The target is a glycosyl hydrolase family 32 C-terminal domain-containing protein from Bacillaceae: MTMDAGSEEIENSLGQYELELDFKSTDADTFGLELFESETEGLVLEFDRKAQTVCLNREKFAAAFGGEFGFVRSSSLKIDDTVKVQVFADRSIAEIFINDGEVVFTARVFPKEESNGIKLFSDGKISFSYKKHELNQGISM

The starting design is a 67-residue minibinder: HHYSSLELLIRLLEMLARVYVDPGEKAFYASLLRRVQRDPGDLAAVYREYVDHKMAMPDITQRKRPQ

Folding the sequences together gives this model.
């Protein structure tokens, strides 16, 4: 699949899932993924090829109670042609594995009911593929 | 495009147990993985322990695997 510069919602979920996503950059310097996306909220995962970084940003969640540790985490990451992303998410936790665990992020989230989008973004043309595995029944406590 | 609850939890715990370098974290996730593999009826308890562990951590964390 390909997309031009801009953004596109590729999936949504109100439950638990695994998302496997491969980015194959062509003209993009900045690209990424938003989880739990809505008009007001989103967990933003951003790759920057020029800076050679990956960043997870939780600032769009209005009820962030972990401000003492900040809302953003960044790591160096060598970005050439491809980036693999694997997400395990429910309505409270996202576990994000970059390049089979080269970088790992964990974020606690408290999304509103409408914050269910999974959106890609890019400043240039990109190729990508994904597979989402939705849970038929939620894990019961 | 659908998993059972057991499949999803096993895949998650396998990733966590593999990627953490800290021996305590590795042992924790590996222990949860062994429990749910040996007794799938323990799935809810294992998932609850995983969630409780993450809720005791900072709201956002990051780690990088050594090169």
């Amino acid at each position: 699949m390909t997309m031009d510069a801009g953004s596109e919602e590729i999936e949504n979920s109100l439950g638990q899932y695994e998302l496997e996503l491969d980015f194959k950059s062509t003209d993009a310097d900045t690209f990424g993924l938003e989880l739990f996306e809505s008009e007001t909220e989103g967990l933003v995962l951003e790759f920057d090829r020029k800076a050679q970084t990956v960043c997870l940003n939780r600032e769009k969640f209005a009820a962030a109670f972990g401000g003492e540790f900040g809302f953003v985490r960044s790591s160096s990451l060598k970005i050439d042609d491809t980036v693999k992303v694997q997400v395990f998410a429910d309505r409270s936790i996202a576990e994000i594995f970059i390049n089979d665990g080269e970088v790992v992020f964990t974020a606690r989230v408290f999304p509103k009911e409408e914050s269910n989008g999974i959106k890609l973004f890019s400043d240039g043309k990109i190729s990508f593929s994904y597979k989402k595995h939705e849970l038929n029944q939620g894990i019961s406590m | 495009h659908h998993y059972s609850s057991l499949e999803l939890l096993i895949r998650l715990l396998e990733m966590l147990a593999r990627v953490y370098v800290d021996p305590g974290e590795k042992a924790f996730y590996a222990s949860l993985l062994r429990r749910v593999q040996r007794d799938p009826g323990d799935l809810a308890a294992v998932y609850r322990e995983y969630v409780d562990h993450k809720m005791a951590m900072p709201d956002i964390t990051q780690r990088k695997r050594p090169q």

The site lies mostly on the target's β-strands. The binder's first helix covers a hydrophobic patch around target Phe88 and Phe97, and its third helix rests by target Ile93 and Glu95. A short strand near its C-terminus pairs with the target's backbone at Val104 and Thr106, while its N-terminus runs alongside target Glu134. Every structure and outcome here is computed, and none is measured. Each trial modifies the best design so far, called the parent, and is judged against it. Replacements always refer to the binder.

Trial 1 is Lys64His, in the binder's strand, where the lysine hydrogen-bonds to target Ser76. The ranking hardly moves, and the parent stays. Histidine gives up those bonds and only grazes target Glu102 and Val103, so the link to Ser76 seems dispensable.

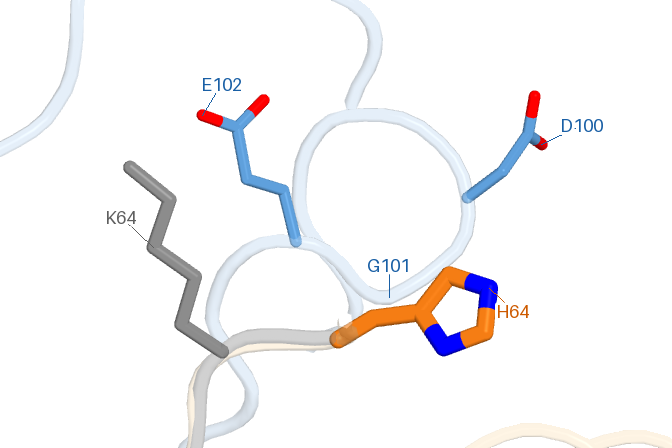
Lys64His near target Asp100, Gly101 and Glu102, with the old binder laid onto the new pose, the old side chain gray, the new one orange and target residues blue. Throughout, dashed lines are the polar contacts of just the one model drawn; a bond that most other predictions lack is treated as absent in the text.

Trial 2 combines Met15Phe/Ile60Tyr. Met15, in the first helix, lies against target Gln86, Phe88 and Phe97, while Ile60, in the strand, nestles among target Leu56, Phe71, Val72 and Arg73. The pair is strongly disfavored by the calculation and is dropped. Phe15 keeps the methionine's partners, but Tyr60 loses the isoleucine's and makes a backbone bond to target Thr106 instead. The ring may be too large for that pocket, though neither replacement is tested alone.

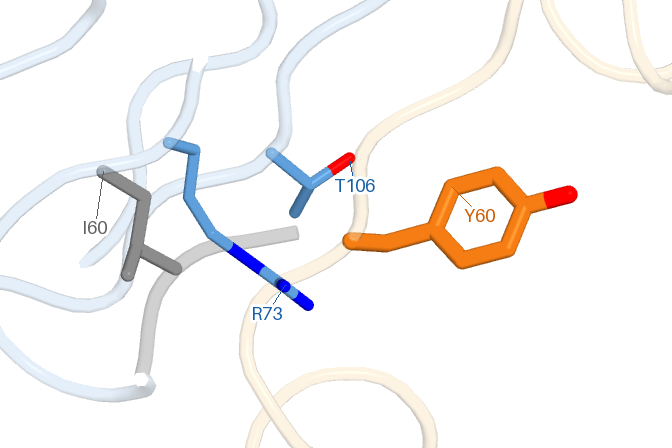
Ile60Tyr with target Arg73 and Thr106, the old binder laid onto the new pose.

Trial 3, Tyr3Thr, alters an N-terminal residue that touches and hydrogen-bonds to target Glu18 and His133. The predicted effect is negligible, so the tyrosine remains. Threonine loses the side-chain bonds but preserves contact with His133 and backbone pairing with target Glu134, which may be what matters here.

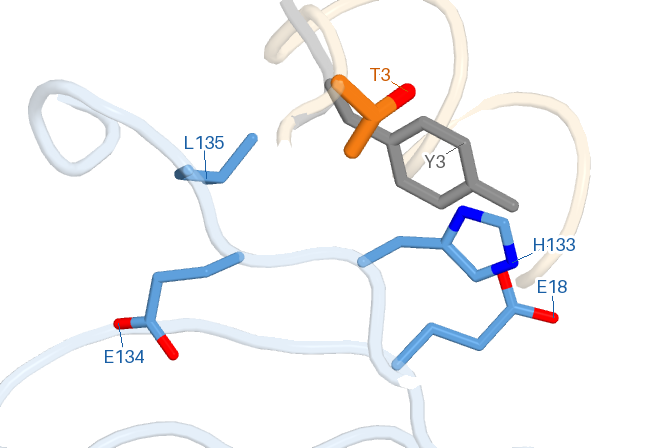
Tyr3Thr with target Glu18, His133, Glu134 and Leu135.

In trial 4, Leu12Ile changes a first-helix residue that sits against target Phe88, Glu95 and Phe97. It ranks worse and is discarded. Of those partners, isoleucine reaches only Phe88. The two side chains are equal in size, but isoleucine branches closer to the backbone and probably cannot spread across the patch as leucine does.

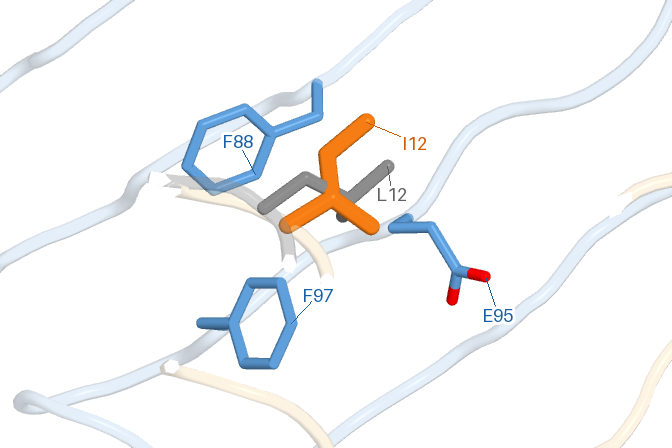
Leu12Ile with target Phe88, Glu95 and Phe97.

Trial 5 pairs His2Asp/Ser5Lys. His2 contacts target Glu134 and hydrogen-bonds to Asn136, and Ser5, in the first helix, touches target Ile139. The calculation has no clear preference, and the parent stands. Asp2 keeps both neighbors without the hydrogen bond, while Lys5 leans on target Leu135. This edge of the interface appears tolerant.

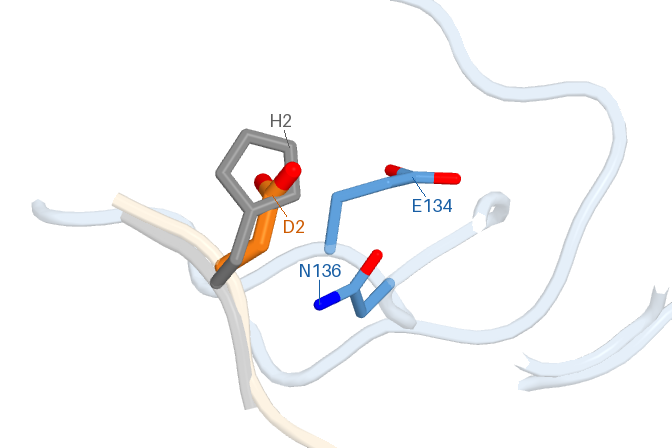
His2Asp with target Glu134 and Asn136.

Trial 6 is Leu12Ile/Met15His, changing two residues that both cover target Phe88 and Phe97. By the model, this design is less likely to bind, and it is set aside. His15 retains the methionine's contacts and adds a hydrogen bond to target Gln86, but Ile12 again reaches only Phe88. Given trial 4, the isoleucine could explain the loss by itself.

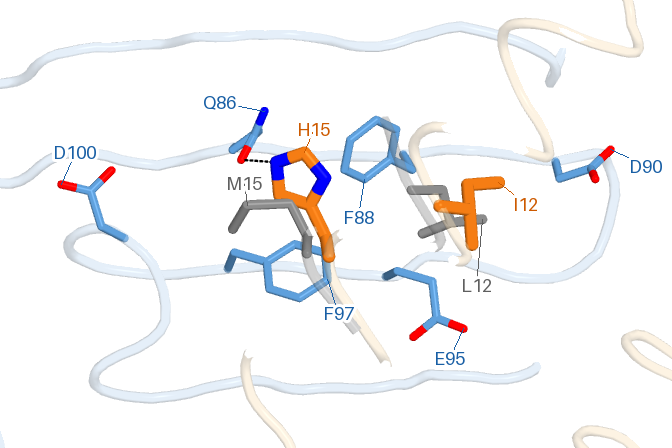
Met15His and Leu12Ile with target Gln86, Phe88, Asp90, Glu95, Phe97 and Asp100.

Trial 7, Ser5Leu/Leu12Ile, replaces the serine beside target Ile139 and the leucine on the aromatic patch. The result is a predicted loss, leaving the parent in place. Leu5 meets target Leu135, while Ile12 once more misses Glu95 and Phe97. The extra hydrophobic side chain apparently cannot make up for poorer packing at position 12.

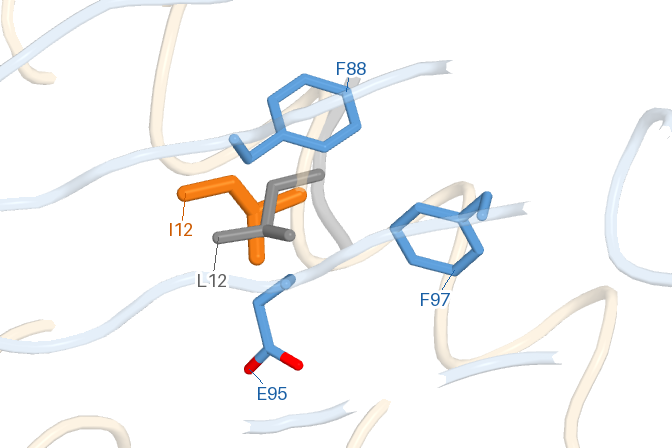
Leu12Ile with target Phe88, Glu95 and Phe97.

Trial 8 makes Asp59Pro in the loop leading into the binder's strand. The aspartate forms salt bridges with target Arg58 and Arg108. The calculation favors this replacement, and it enters the parent. Proline gives up the salt bridges but packs against both arginines and target Phe65, Gly66 and Phe69, while keeping a backbone bond to Arg108. A snug nonpolar fit seems worth more here than charge pairing, and the ring may also stiffen the loop.

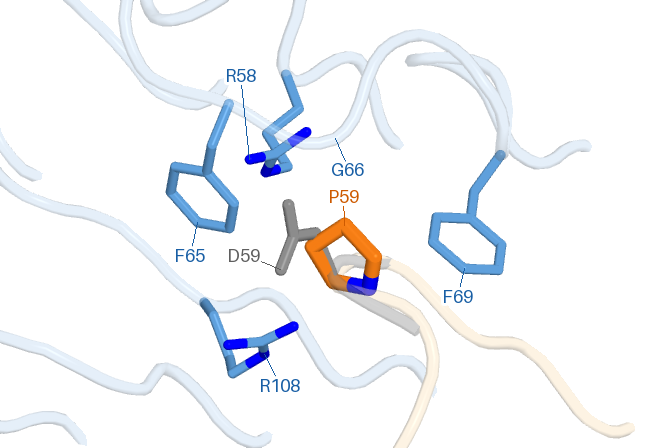
Asp59Pro with target Arg58, Phe65, Gly66, Phe69 and Arg108.

Trial 9 is Ser5Arg/Met55Ala. In this parent, Ser5 only brushes target Leu135, and Met55, in the third helix, rests on target Arg108. The predicted effect is positive, and both are carried forward. Arg5 lies against Leu135 and hydrogen-bonds to target Gln16, which loses its bond to binder Tyr47, while Ala55 all but leaves Arg108. Arginine's reach may help, but the credit cannot be divided between the two.

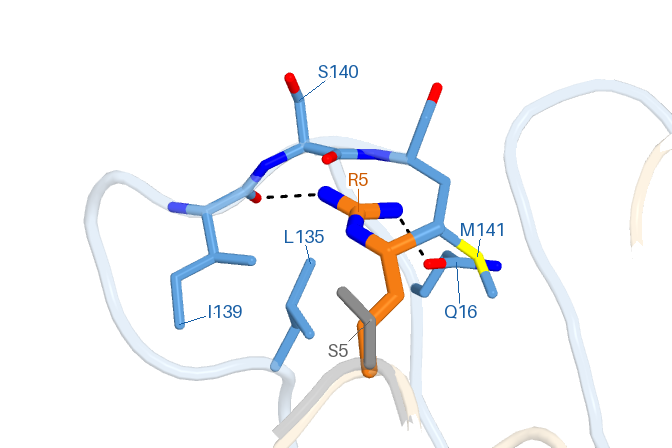
Ser5Arg with target Gln16, Leu135, Ile139, Ser140 and Met141.

Trial 10 tries His2Tyr/Gln62Ala. His2 now touches target Asn136 and bonds to the backbone of Glu134, while Gln62, in the strand, contacts target Arg73, Ser75 and Phe105. The pair ranks better and becomes the parent. Tyr2 packs along Glu134 and Asn136, and Ala62 keeps Arg73 and Phe105 but loses Ser75. Either a broader ring at the terminus or less bulk on the strand could be responsible.

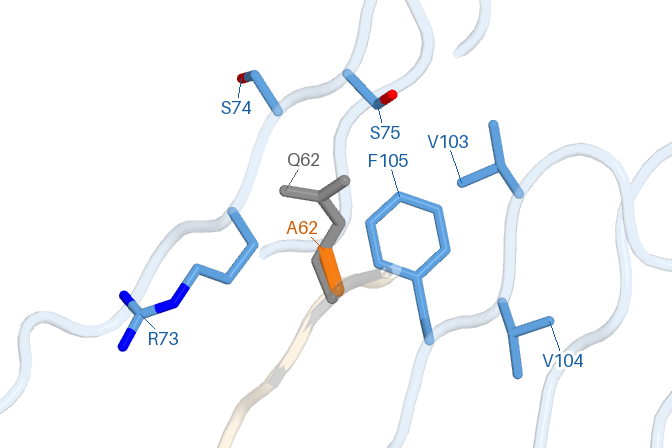
Gln62Ala with target Arg73, Ser74, Ser75, Val103, Val104 and Phe105.

Trial 11, Met15Lys, puts a charge where methionine meets target Gln86, Phe88 and Phe97. There is no clear predicted gain or loss, and methionine stays. Lysine keeps these contacts, hydrogen-bonds to Gln86 and forms a salt bridge with target Asp100. Meanwhile binder Leu12 slips off Phe97, which may offset the new polar bonds.

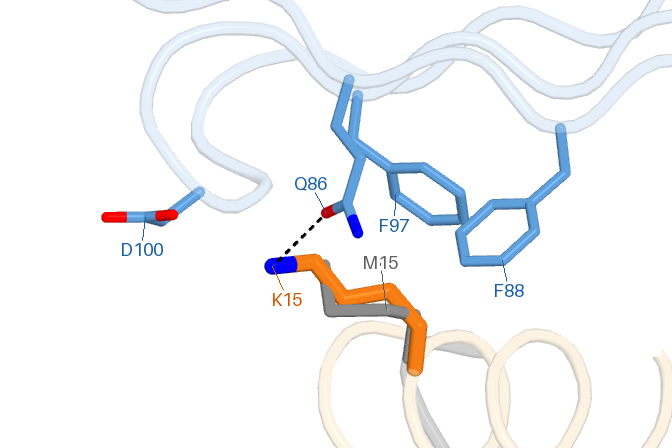
Met15Lys with target Gln86, Phe88, Phe97 and Asp100.

Trial 12 combines Ala62Tyr/Arg65Glu. Ala62 touches target Arg73 and Phe105, while Arg65, just past the strand, lies against target Gly101 and Glu102. The predicted loss is large, and neither is kept. Tyr62 adds contact with target Ser75, Glu65 loses Gly101, and binder Tyr50 and Lys54 come away from target Ile93. Repulsion between Glu65 and target Glu102 is a plausible cause, as is crowding by the tyrosine, but the trial cannot separate them.

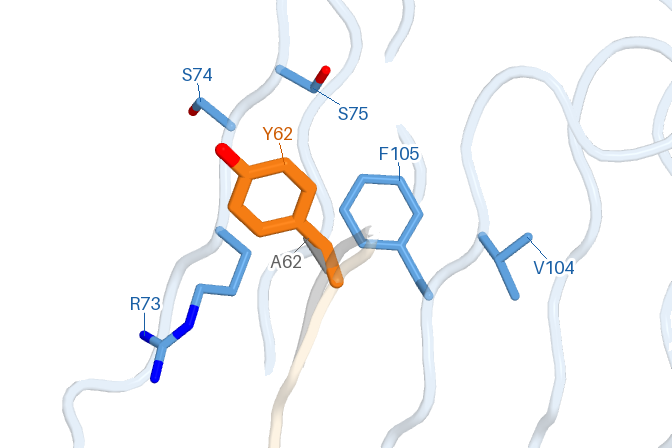
Ala62Tyr with target Arg73, Ser74, Ser75, Val104 and Phe105.

Trial 13, Ile10Arg, changes a first-helix residue that has no lasting contact with the target. It ranks about level with the parent and is not adopted. Arginine finds no steady partner either, as expected for a position outside the interface.

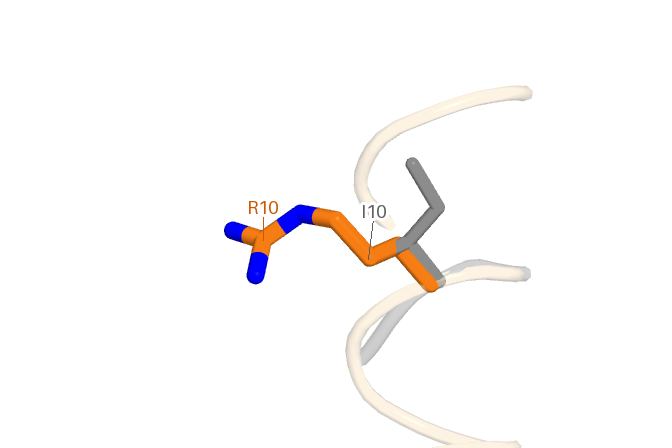
Ile10Arg, with no target residue close enough to be drawn.

Trial 14 is Tyr20Glu, in the loop after the first helix, where tyrosine only skims target Val104 and Thr106. The model finds this design more likely to bind, and it becomes the parent. Glutamate itself scarcely reaches Val104, so its own contacts do not explain the gain. Elsewhere, binder Arg63 gains a salt bridge with target Glu95 and packs on Val104, and binder Leu16 also meets Glu95. Removing the ring may let these residues settle.

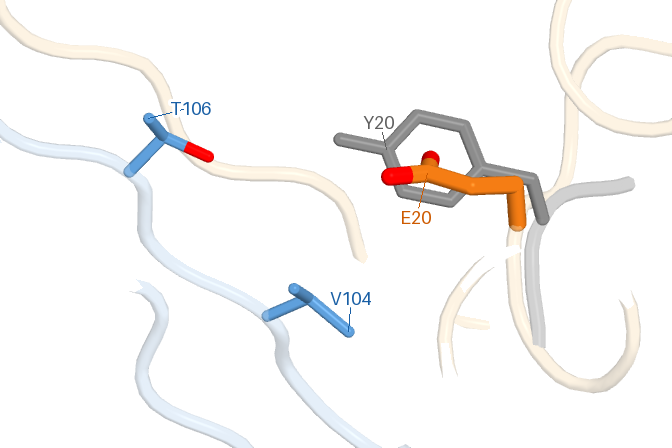
Tyr20Glu with target Val104 and Thr106.

Trial 15, Met15Ile, returns to the methionine over target Gln86, Phe88 and Phe97. The calculation is essentially indifferent, so the parent is unchanged. Isoleucine loses Gln86 but still covers both aromatic rings, which may be why it is tolerated here and not at position 12.

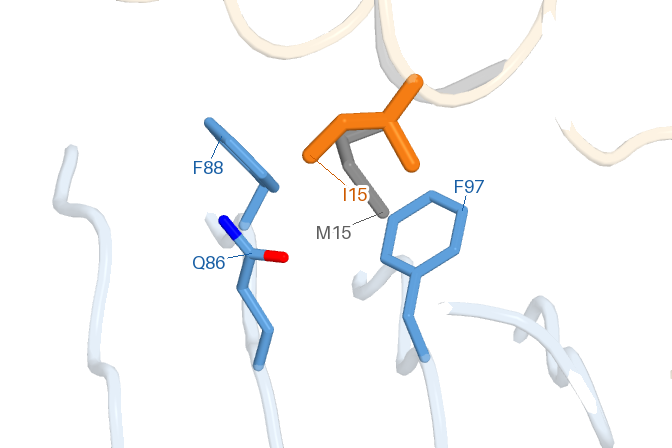
Met15Ile with target Gln86, Phe88 and Phe97.

Trial 16 applies Met15Lys to the current parent, in which the methionine has those same partners. The predicted effect is again neutral, and methionine is retained. Lysine bonds to target Gln86 and Asp100 and touches Phe97, but this time misses Phe88. Polar bonds seem to be traded for packing with no net benefit.

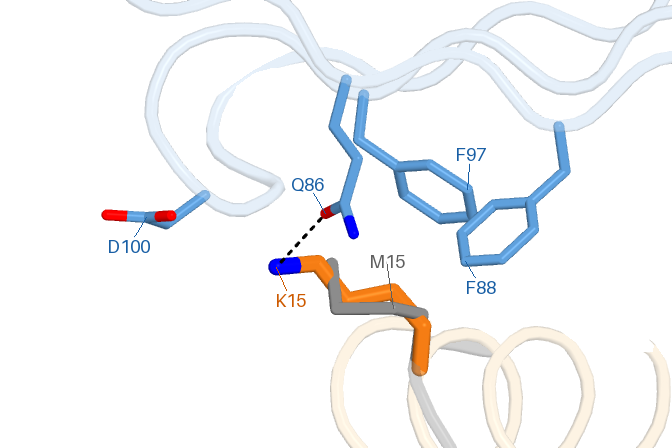
Met15Lys with target Gln86, Phe88, Phe97 and Asp100.

The best design comes from trial 14 and carries His2Tyr/Ser5Arg/Tyr20Glu/Met55Ala/Asp59Pro/Gln62Ala. It ranks far better than the start, and its interface is predicted with confidence. Its sequence is: HYYSRLELLIRLLEMLARVEVDPGEKAFYASLLRRVQRDPGDLAAVYREYVDHKAAMPPITARKRPQ

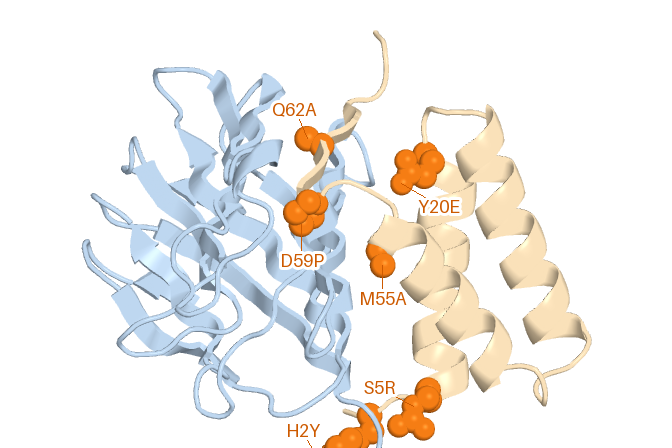
The whole final complex, with the target pale blue, the binder pale orange and side chains that differ from the start as orange spheres.

The predictions favor a binder that covers target Phe88 and Phe97 with nonpolar side chains. At binder position 12 they prefer leucine to isoleucine, whereas position 15 accepts methionine, isoleucine or lysine. They favor proline at 59, against target Phe65 and Phe69, followed by a strand that pairs with the target's backbone and places Ile60 among target Leu56, Phe71 and Val72. Around target Ile93 and Glu95, the best model combines packing with polar bonds from binder Tyr50, Lys54 and Arg63, and glutamate is preferred to tyrosine at position 20.

Tyr2 with Ala62, and Arg5 with Ala55, are supported only as pairs, while positions 3, 10 and 64 tolerate the replacements tried. Besides Ile12, the predictions caution against tyrosine at 60 or 62 and an acidic residue at 65, though each of these was tried only alongside another replacement. Throughout, close fit appears to count for more than an added hydrogen bond or salt bridge.